# Substitutions in an antibody Fv against a mycobacterial EFTu-like domain

An aspartate on a strand of the target sits at the heart of this site, with a second aspartate beside it and a phenylalanine close by. The target is a translation elongation factor EFTu-like domain-containing protein from Mycobacteriaceae, possibly just one domain of it, and the binder is an antibody Fv.

Target sequence: MFSMPIDDVFYIKGRGVVATGTIAEGSLRVGDQVWIGDRATVVDGIESFRKRRDEASVGDTIGVLFRSLTKAEVDPGAVLTGERGEDRGATFRL

Starting design: VH: EVQLVQSGAEVKKPGESLKISCKGSGYDFDYRSLGWVRQMPGKGLEWMGMIQPYLSETRYSPSFQGQVTISADKSITTAYLQWSSLKASDTAMYYCARRIVYSGGKASMPWGQGTLVTVSS VL: DIVMTQTPLSSPVTLGQPASISCRSSQSLVYSGGNTFLSWLQQRPGQPPRLLIYKVSDRASGVPDRFSGSGAGTDFTLKISRVEAEDVGVYYCMQSLGGQYTFGGGTKVEIK

The two are predicted to dock like this:
């Protein structure tokens, strides 16, 4: 279970909308389906320290890129949710 | 710990320029918008505008559009408020405040300690 | 611009008695996700403002439970159940819809 409260939202011309936050639970990868309330969308990018990343985990402060949303569709104070759990050496790997 | 530390009090004359600062620490400066608030003597709070440091994108309240310049230097995690030509009516306390952040459980909105600007002839 | 209208302008209160502050916005503060972006700030004499309440009713860290917020749509209320000496100051409602904030005119709470 992934969750990230959204702290700030801005638009990058030619790229899309970025939602920033710190991951509270689980993990995230580029291409994941995620939700903002009932609205489904897809993660088009992840950045940390202005560098592209393919993934992020709990405790990371990141920007999440959405090419298919407008700034009005993403609000600070909303929660980005998803289905990907934490990527730790889980007890069920065997 | 999040801190916003502002530059010291200023005493100026009408027509002079001024740039005051707000240095942020304890958070990811680029990822959090920061705003400026005016409080004229004995009056309430007025939101002047906000900068998103990642883009250097500023949004001004209509009353302040064209009256001040908000900027930031990300390399030293510092935001600025500046006037090209001060007026006596610019005499006020000026606060910086970070946008409300909901990460980490309870929301927070840090404020700087304020910078008193006095403009008199 | 969203206009925030507070009443009363001044609220003198006997220690230990309740205070109630009203705030009305010129338009709904409910956004597409169902959240309501209404906050309350406290400014004690000689101090910067601090966040008390966010999202209508959620208390910020370190805010005592004698402070409570309520409301919906355009009408909101901050209540102090039992006013203490440290509660003296000016209270502002604040909206943050769309990333551009506006404040109510303030309500001065003081001990009579």
């Amino acid at each position: 279970m992934f969750s990230m409260p959204i702290d700030d939202v801005f638009y990058i011309k030619g790229r899309g909308v970025v939602a920033t936050g710190t991951i509270a639970e689980g993990s995230l990868r580029v291409g994941d389906q995620v939700w903002i309330g009932d609205r489904a969308t897809v993660v088009d990018g992840i950045e940390s320290f202005r560098k592209r990343r393919d993934e992020a985990s709990v405790g990371d402060t990141i920007g999440v890129l959405f090419r298919s949303l407008t700034k009005a569709e993403v609000d600070p104070g909303a929660v980005l949710t998803g289905e990907r759990g934490e990527d730790r050496g889980a007890t069920f790997r065997l | 710990e999040v801190q916003l530390v502002q530059s010291g009090a200023e005493v100026k004359k009408p027509g002079e320029s001024l740039k005051i600062s707000c240095k942020g620490s304890g958070y990811d400066f680029d990822y959090r918008s920061l705003g400026w608030v005016r409080q004229m003597p004995g009056k309430g709070l007025e939101w002047m505008g906000m900068i998103q440091p990642y883009l250097s994108e500023t949004r001004y309240s209509p009353s302040f559009q064209g009256q001040v310049t908000i900027s930031a230097d990300k390399s030293i995690t510092t935001a600025y408020l500046q006037w090209s030509s001060l007026k006596a009516s610019d005499t006020a306390m000026y606060y910086c405040a970070r946008r409300i952040v909901y990460s980490g459980g309870k929301a927070s909105m840090p404020w700087g300690q304020g910078t008193l600007v006095t403009v008199s002839s | 611009d969203i206009v925030m209208t507070q009443t009363p302008l001044s609220s003198p209160v006997t220690l230990g008695q309740p205070a109630s502050i009203s705030c009305r916005s010129s338009q709904s503060l409910v956004y597409s996700g169902g959240n309501t972006f209404l906050s309350w700030l406290q400014q004690r004499p000689g101090q910067p403002p601090r966040l008390l309440i966010y999202k209508v009713s959620d208390r910020a860290s370190g805010v005592p439970d004698r402070f409570s917020g309520s409301g919906a749509g355009t009408d909101f209320t901050l209540k102090i159940s039992r006013v203490e000496a440290e509660d003296v100051g000016v209270y502002y409602c604040m909206q943050s819809l769309g990333g551009q904030y506006t404040f109510g005119g303030g309500t001065k709470v003081e001990i009579k």

Binder residues are marked VH or VL, and unmarked residues belong to the target. Numbering is sequential along each chain, not by an antibody scheme. At the start, VH surrounds that aspartate, D8, and its neighbors D7 and F10, while VL meets the stretch from D75 to G77. Every structure and effect on binding here is computed, not measured.

Variant 1. VH V101->A shortens a CDR-H3 side chain that rests against D7. The result is a predicted gain, and the substitution is kept. Alanine still touches D7, although VH R99 stops packing against D8. The smaller residue may simply fit more comfortably.

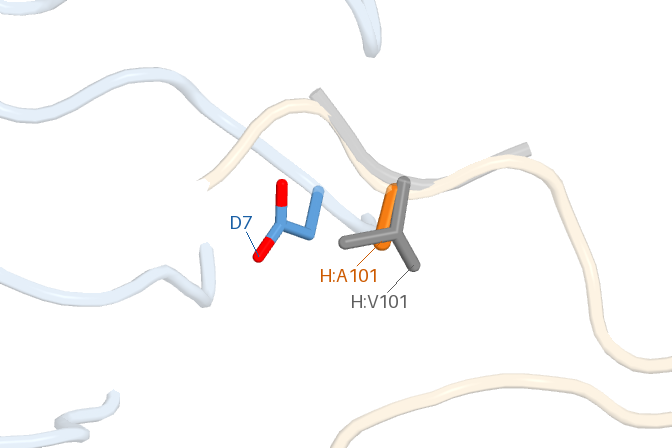
VH V101->A beside D7, with the old side chain in gray, the new one in orange and the target in blue. Each close-up shows one of several predicted models, with close polar atoms joined by dashes; the description keeps to bonds found in a majority of the models.

Variant 2. VH Y102->G removes a CDR-H3 ring that lies against P76 and G77, at a position whose backbone hydrogen-bonds to D7. A large predicted loss follows. The Fv cannot be placed reliably, perhaps because glycine both gives up the packing and loosens the loop.

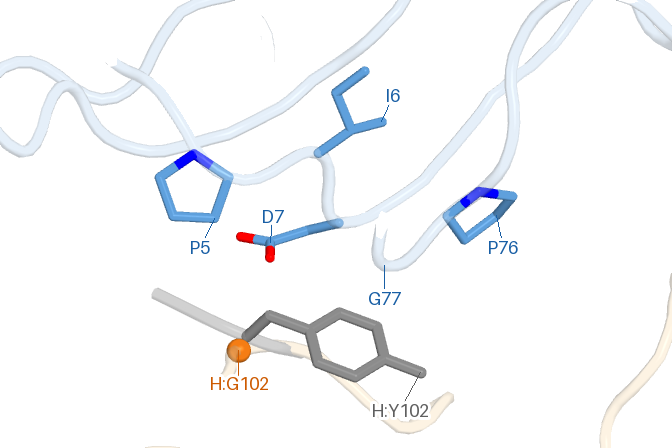
VH Y102->G, overlaid on the earlier pose, with D7, P76 and G77.

Variant 3. VH Y31->H is paired with VL K55->N. The tyrosine contacts T20, T61 and I62 and hydrogen-bonds to E47, while the lysine bonds to the G77 backbone. Together they bring a large predicted loss. No dependable pose emerges, and their effects cannot be separated here.

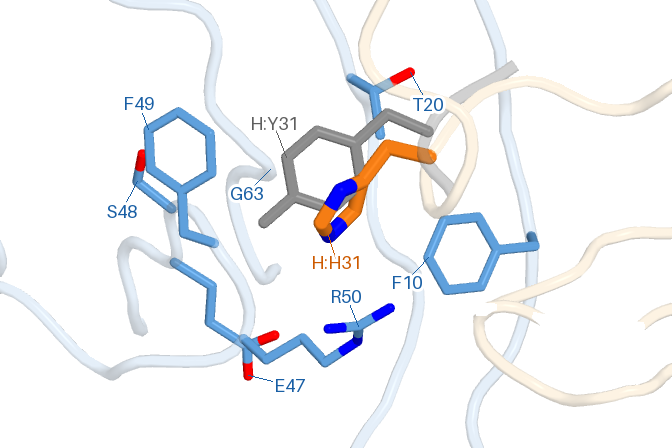
VH Y31->H near T20, E47 and F49.

Variant 4. VH R99->W replaces the arginine that forms a salt bridge with D8, and VL Y31->M replaces a ring touching D75. The predicted loss is large, and the binding geometry is uncertain. Leaving D8 without its countercharge is a plausible cause, though the methionine may contribute.

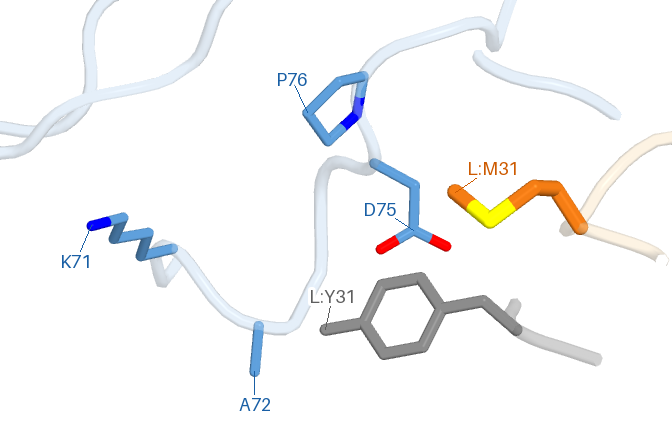
VL Y31->M near A72, D75 and P76.

Variant 5. VH R32->N alters the salt-bridge partner of D7, while VH Q52->F alters a residue that hydrogen-bonds to D8 and touches F10. This gives a large predicted loss, with no trustworthy model of the complex. Taking a polar partner from each aspartate probably costs too much.

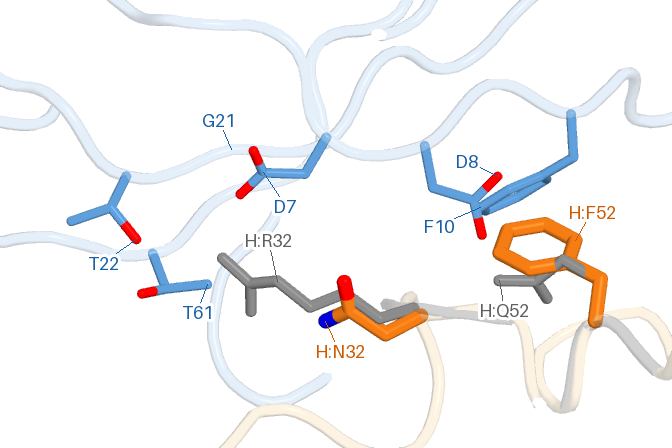
VH Q52->F and VH R32->N, overlaid on the earlier pose, with D7, D8 and F10.

Variant 6. In CDR-L1, VL Y31->G removes the ring against D75, and VL G33->Q adds a side chain where there is no steady contact. The pair yields a large predicted gain and is carried forward. VL G31 only grazes D75, but VL Q33 packs against I36 and A78 and hydrogen-bonds to the backbones of E73 and D75. VH R99 also adds contacts with D7 and D8. Removing the ring may let the glutamine settle in, though neither substitution is tested alone.

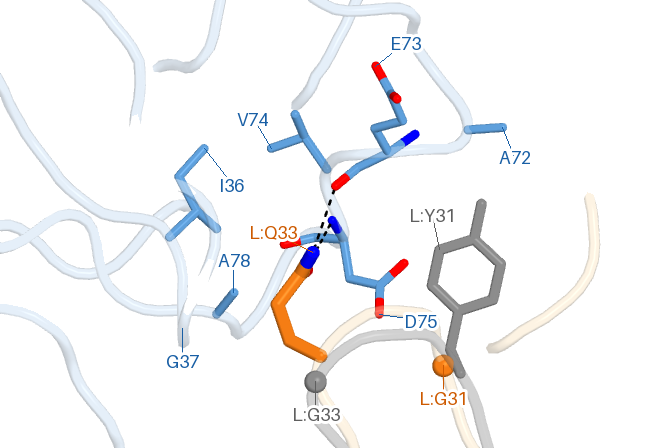
VL G33->Q and VL Y31->G with I36, E73, D75 and A78.

Variant 7. VH Y31->H now comes alone. In the best design so far, this CDR-H1 tyrosine lies against T20, T61 and I62 and bonds to the backbones of E47 and F49. The outcome is a large predicted loss, without a reliable pose. The smaller, more polar ring may suit this patch poorly, which could also explain variant 3.

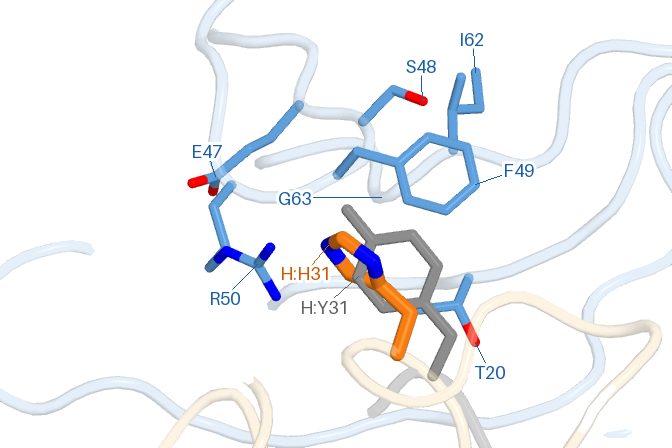
VH Y31->H among T20, E47, F49 and I62.

Variant 8. VH Y31->L changes the same tyrosine, alongside VH D28->L, at a residue hydrogen-bonded to T61, and VH L55->I, at one touching F10. Predicted binding is essentially unchanged, and the set is not adopted. VH L31 keeps the packing against T20, T61 and I62, VH L28 touches F49 and T61, and VH I55 stays on F10. Several hydrogen bonds disappear, so nonpolar packing may be compensating for them.

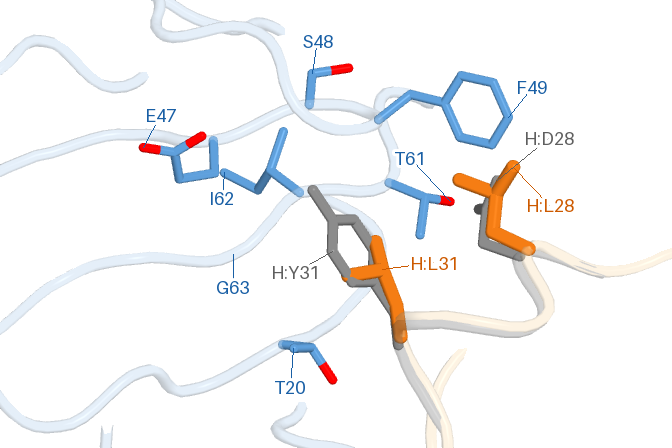
VH Y31->L and VH D28->L with T20, F49, T61 and I62.

Variant 9. VH Q52->H exchanges the CDR-H2 glutamine that bonds to D8 and leans on F10. It causes a large predicted loss. Histidine hardly reaches D8 and leaves F10, suggesting that a rigid ring cannot place a hydrogen-bond donor where the flexible amide does.

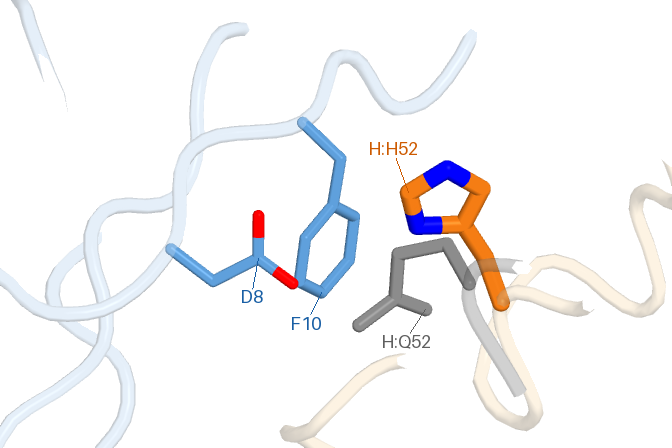
VH Q52->H with D8 and F10.

Variant 10. VH S33->G and VL S32->A remove hydroxyls that bond to D8 and the A72 backbone, respectively, while VL K55->R changes a partner of G77. A predicted loss results. Both former serine positions keep their backbone hydrogen bonds, the alanine touches E73, and the arginine bonds to G77 without packing against it. The missing hydroxyl bonds are a likely cost, but no substitution is isolated.

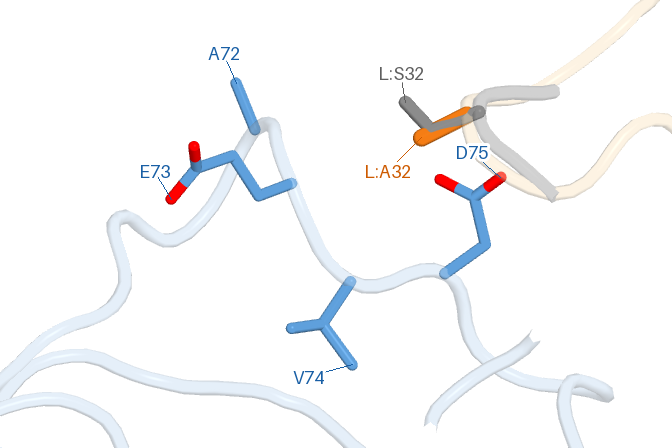
VL S32->A beside A72, E73 and D75.

Variant 11. VH Q52->H, at the D8 and F10 contact, is combined with VH Y102->F, where the ring covers P76 and G77, and VL F37->L, where it covers D75 and P76. The three produce a large predicted loss. VH F102 preserves the tyrosine's contacts, whereas VH H52 only brushes D8 and VL L37 scarcely meets P76. Given variant 9, the histidine could be enough to explain this.

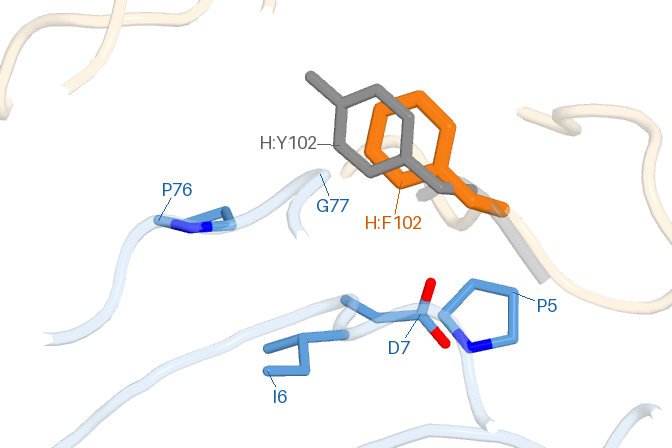
VH Y102->F with D7, P76 and G77.

Variant 12. VH Y102->I puts a branched aliphatic side chain in place of the ring on P76 and G77. The predicted loss is large. Isoleucine retains the backbone bond to D7 but packs against P5 instead. Taken with variant 2, this suggests that the P76 and G77 surface prefers a flat ring.

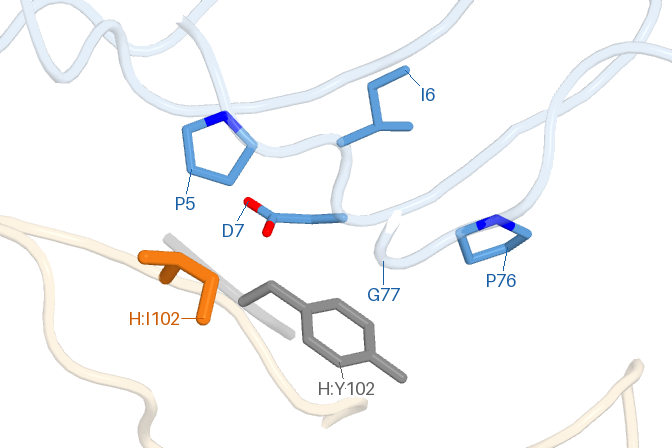
VH Y102->I with P5, D7, P76 and G77.

Variant 13. VH Q52->E turns the amide that bonds to D8 into an acid, and VH L55->A trims a leucine; both original residues touch F10. The variant shows a predicted loss. Both new residues still reach F10, and the glutamate forms a salt bridge with K71, but its bond to D8 is gone. Repulsion between the two carboxylates is a reasonable explanation.

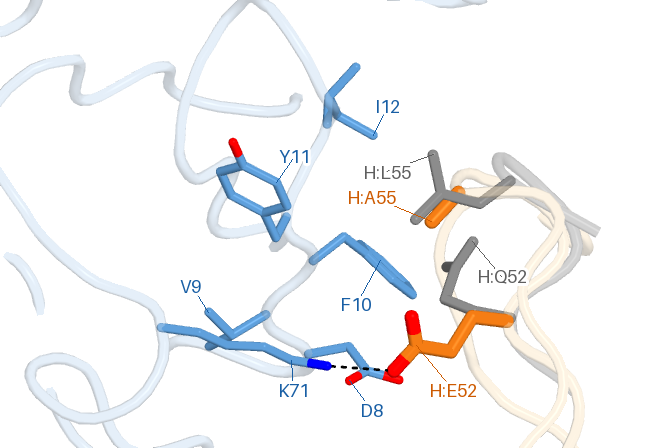
VH Q52->E and VH L55->A with D8, F10 and K71.

Variant 14. VH L55->R replaces the leucine on F10 with a long, charged side chain. This leads to a large predicted loss. Arginine shifts to I12, while VH R32 and VH R99 lose hydrogen bonds to T22 and D7, respectively. A bulky cation seems poorly matched to this nonpolar patch.

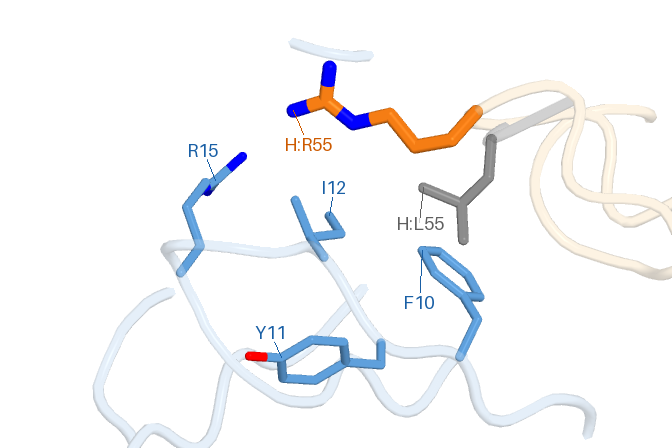
VH L55->R near F10, I12 and R15.

Variant 15. VL Q33->L swaps the glutamine that contacts I36, A78 and the backbones of E73 and D75. A large loss is predicted. Leucine rests on V74 and D75, and only its backbone bond to D75 survives among the hydrogen bonds. The amide probably anchors CDR-L1 to the target's exposed main chain.

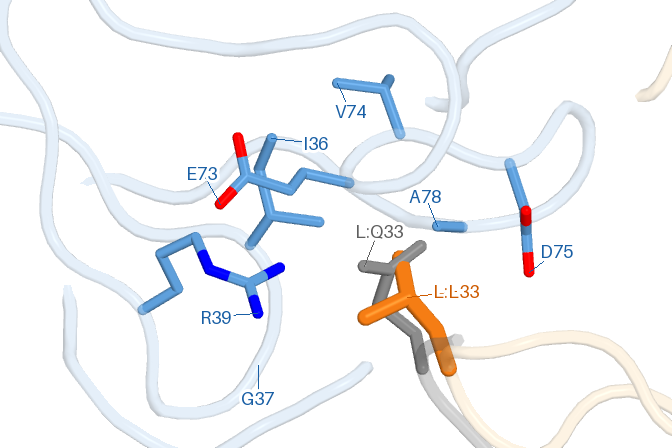
VL Q33->L with I36, E73, V74, D75 and A78.

Variant 16. VH R99->G deletes a side chain that engages D8, P76 and the D7 backbone, while VH Y102->F takes the hydroxyl off the ring on P76 and G77. The result is a large predicted loss, with no convincing placement of the Fv. Since phenylalanine keeps its contacts in variant 11, the missing arginine is the likelier cause.

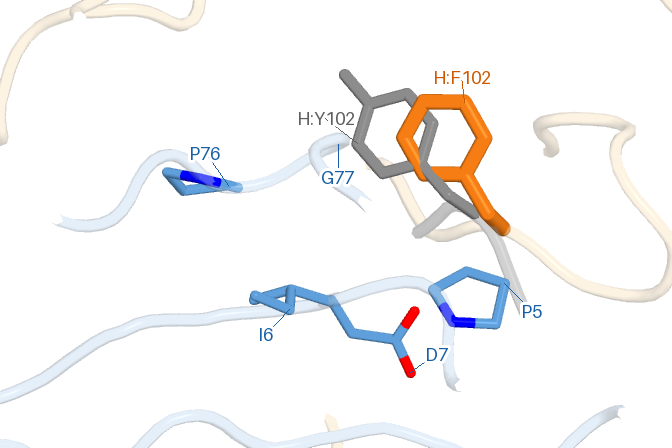
VH Y102->F near P5, D7, P76 and G77.

Variant 17. VH L55->A trims the leucine on F10, VL S32->H replaces a serine bonded to A72 and D75, and VL Q100->L changes a CDR-L3 residue with no lasting target contact. They give a predicted gain, and all three are kept. Histidine retains the serine's bonds, adds another to D75 and packs against E73. Alanine still touches F10, VL L100 makes no steady contact, and VH E57 gains a salt bridge with K71. The histidine's extra contacts may help, but the credit belongs to the set.

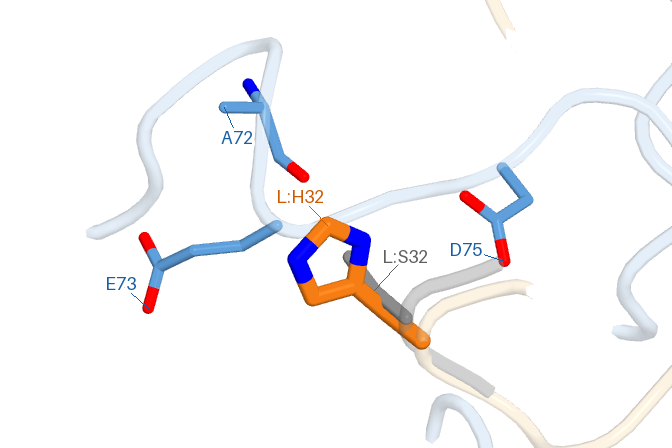
VL S32->H with A72, E73 and D75.

Variant 17 is the best design overall, with a confidently modelled interface and a large predicted gain over the start. It carries VH L55->A, VH V101->A, VL Y31->G, VL S32->H, VL G33->Q and VL Q100->L.

Final design: VH: EVQLVQSGAEVKKPGESLKISCKGSGYDFDYRSLGWVRQMPGKGLEWMGMIQPYASETRYSPSFQGQVTISADKSITTAYLQWSSLKASDTAMYYCARRIAYSGGKASMPWGQGTLVTVSS VL: DIVMTQTPLSSPVTLGQPASISCRSSQSLVGHQGNTFLSWLQQRPGQPPRLLIYKVSDRASGVPDRFSGSGAGTDFTLKISRVEAEDVGVYYCMQSLGGLYTFGGGTKVEIK

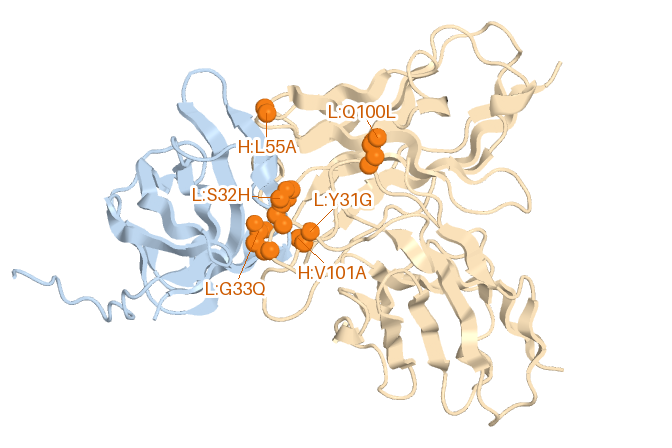
The final complex, with the target in pale blue, the binder in pale orange and the side chains that differ from the start as orange spheres.

The predictions favor a binder that surrounds D7 and D8 with positive charges and hydrogen-bond donors: arginines at VH 32 and VH 99, glutamine at VH 52, and serines at VH 33 and VH 103. Of these, only the glutamine is tested alone. Around that core, they favor a small residue at VH 101, an aromatic ring at VH 102, tyrosine or perhaps leucine at VH 31, and a small to medium nonpolar residue at VH 55 facing F10. Along the target's A72 to D75 stretch, they favor glutamine at VL 33, accompanied by glycine at VL 31 and histidine at VL 32.

They argue against histidine at VH 31 or VH 52, arginine at VH 55, leucine at VL 33 and losing the ring at VH 102. On evidence from combined substitutions, they also discourage an acid at VH 52 beside D8 and the removal of either arginine that pairs with the aspartates.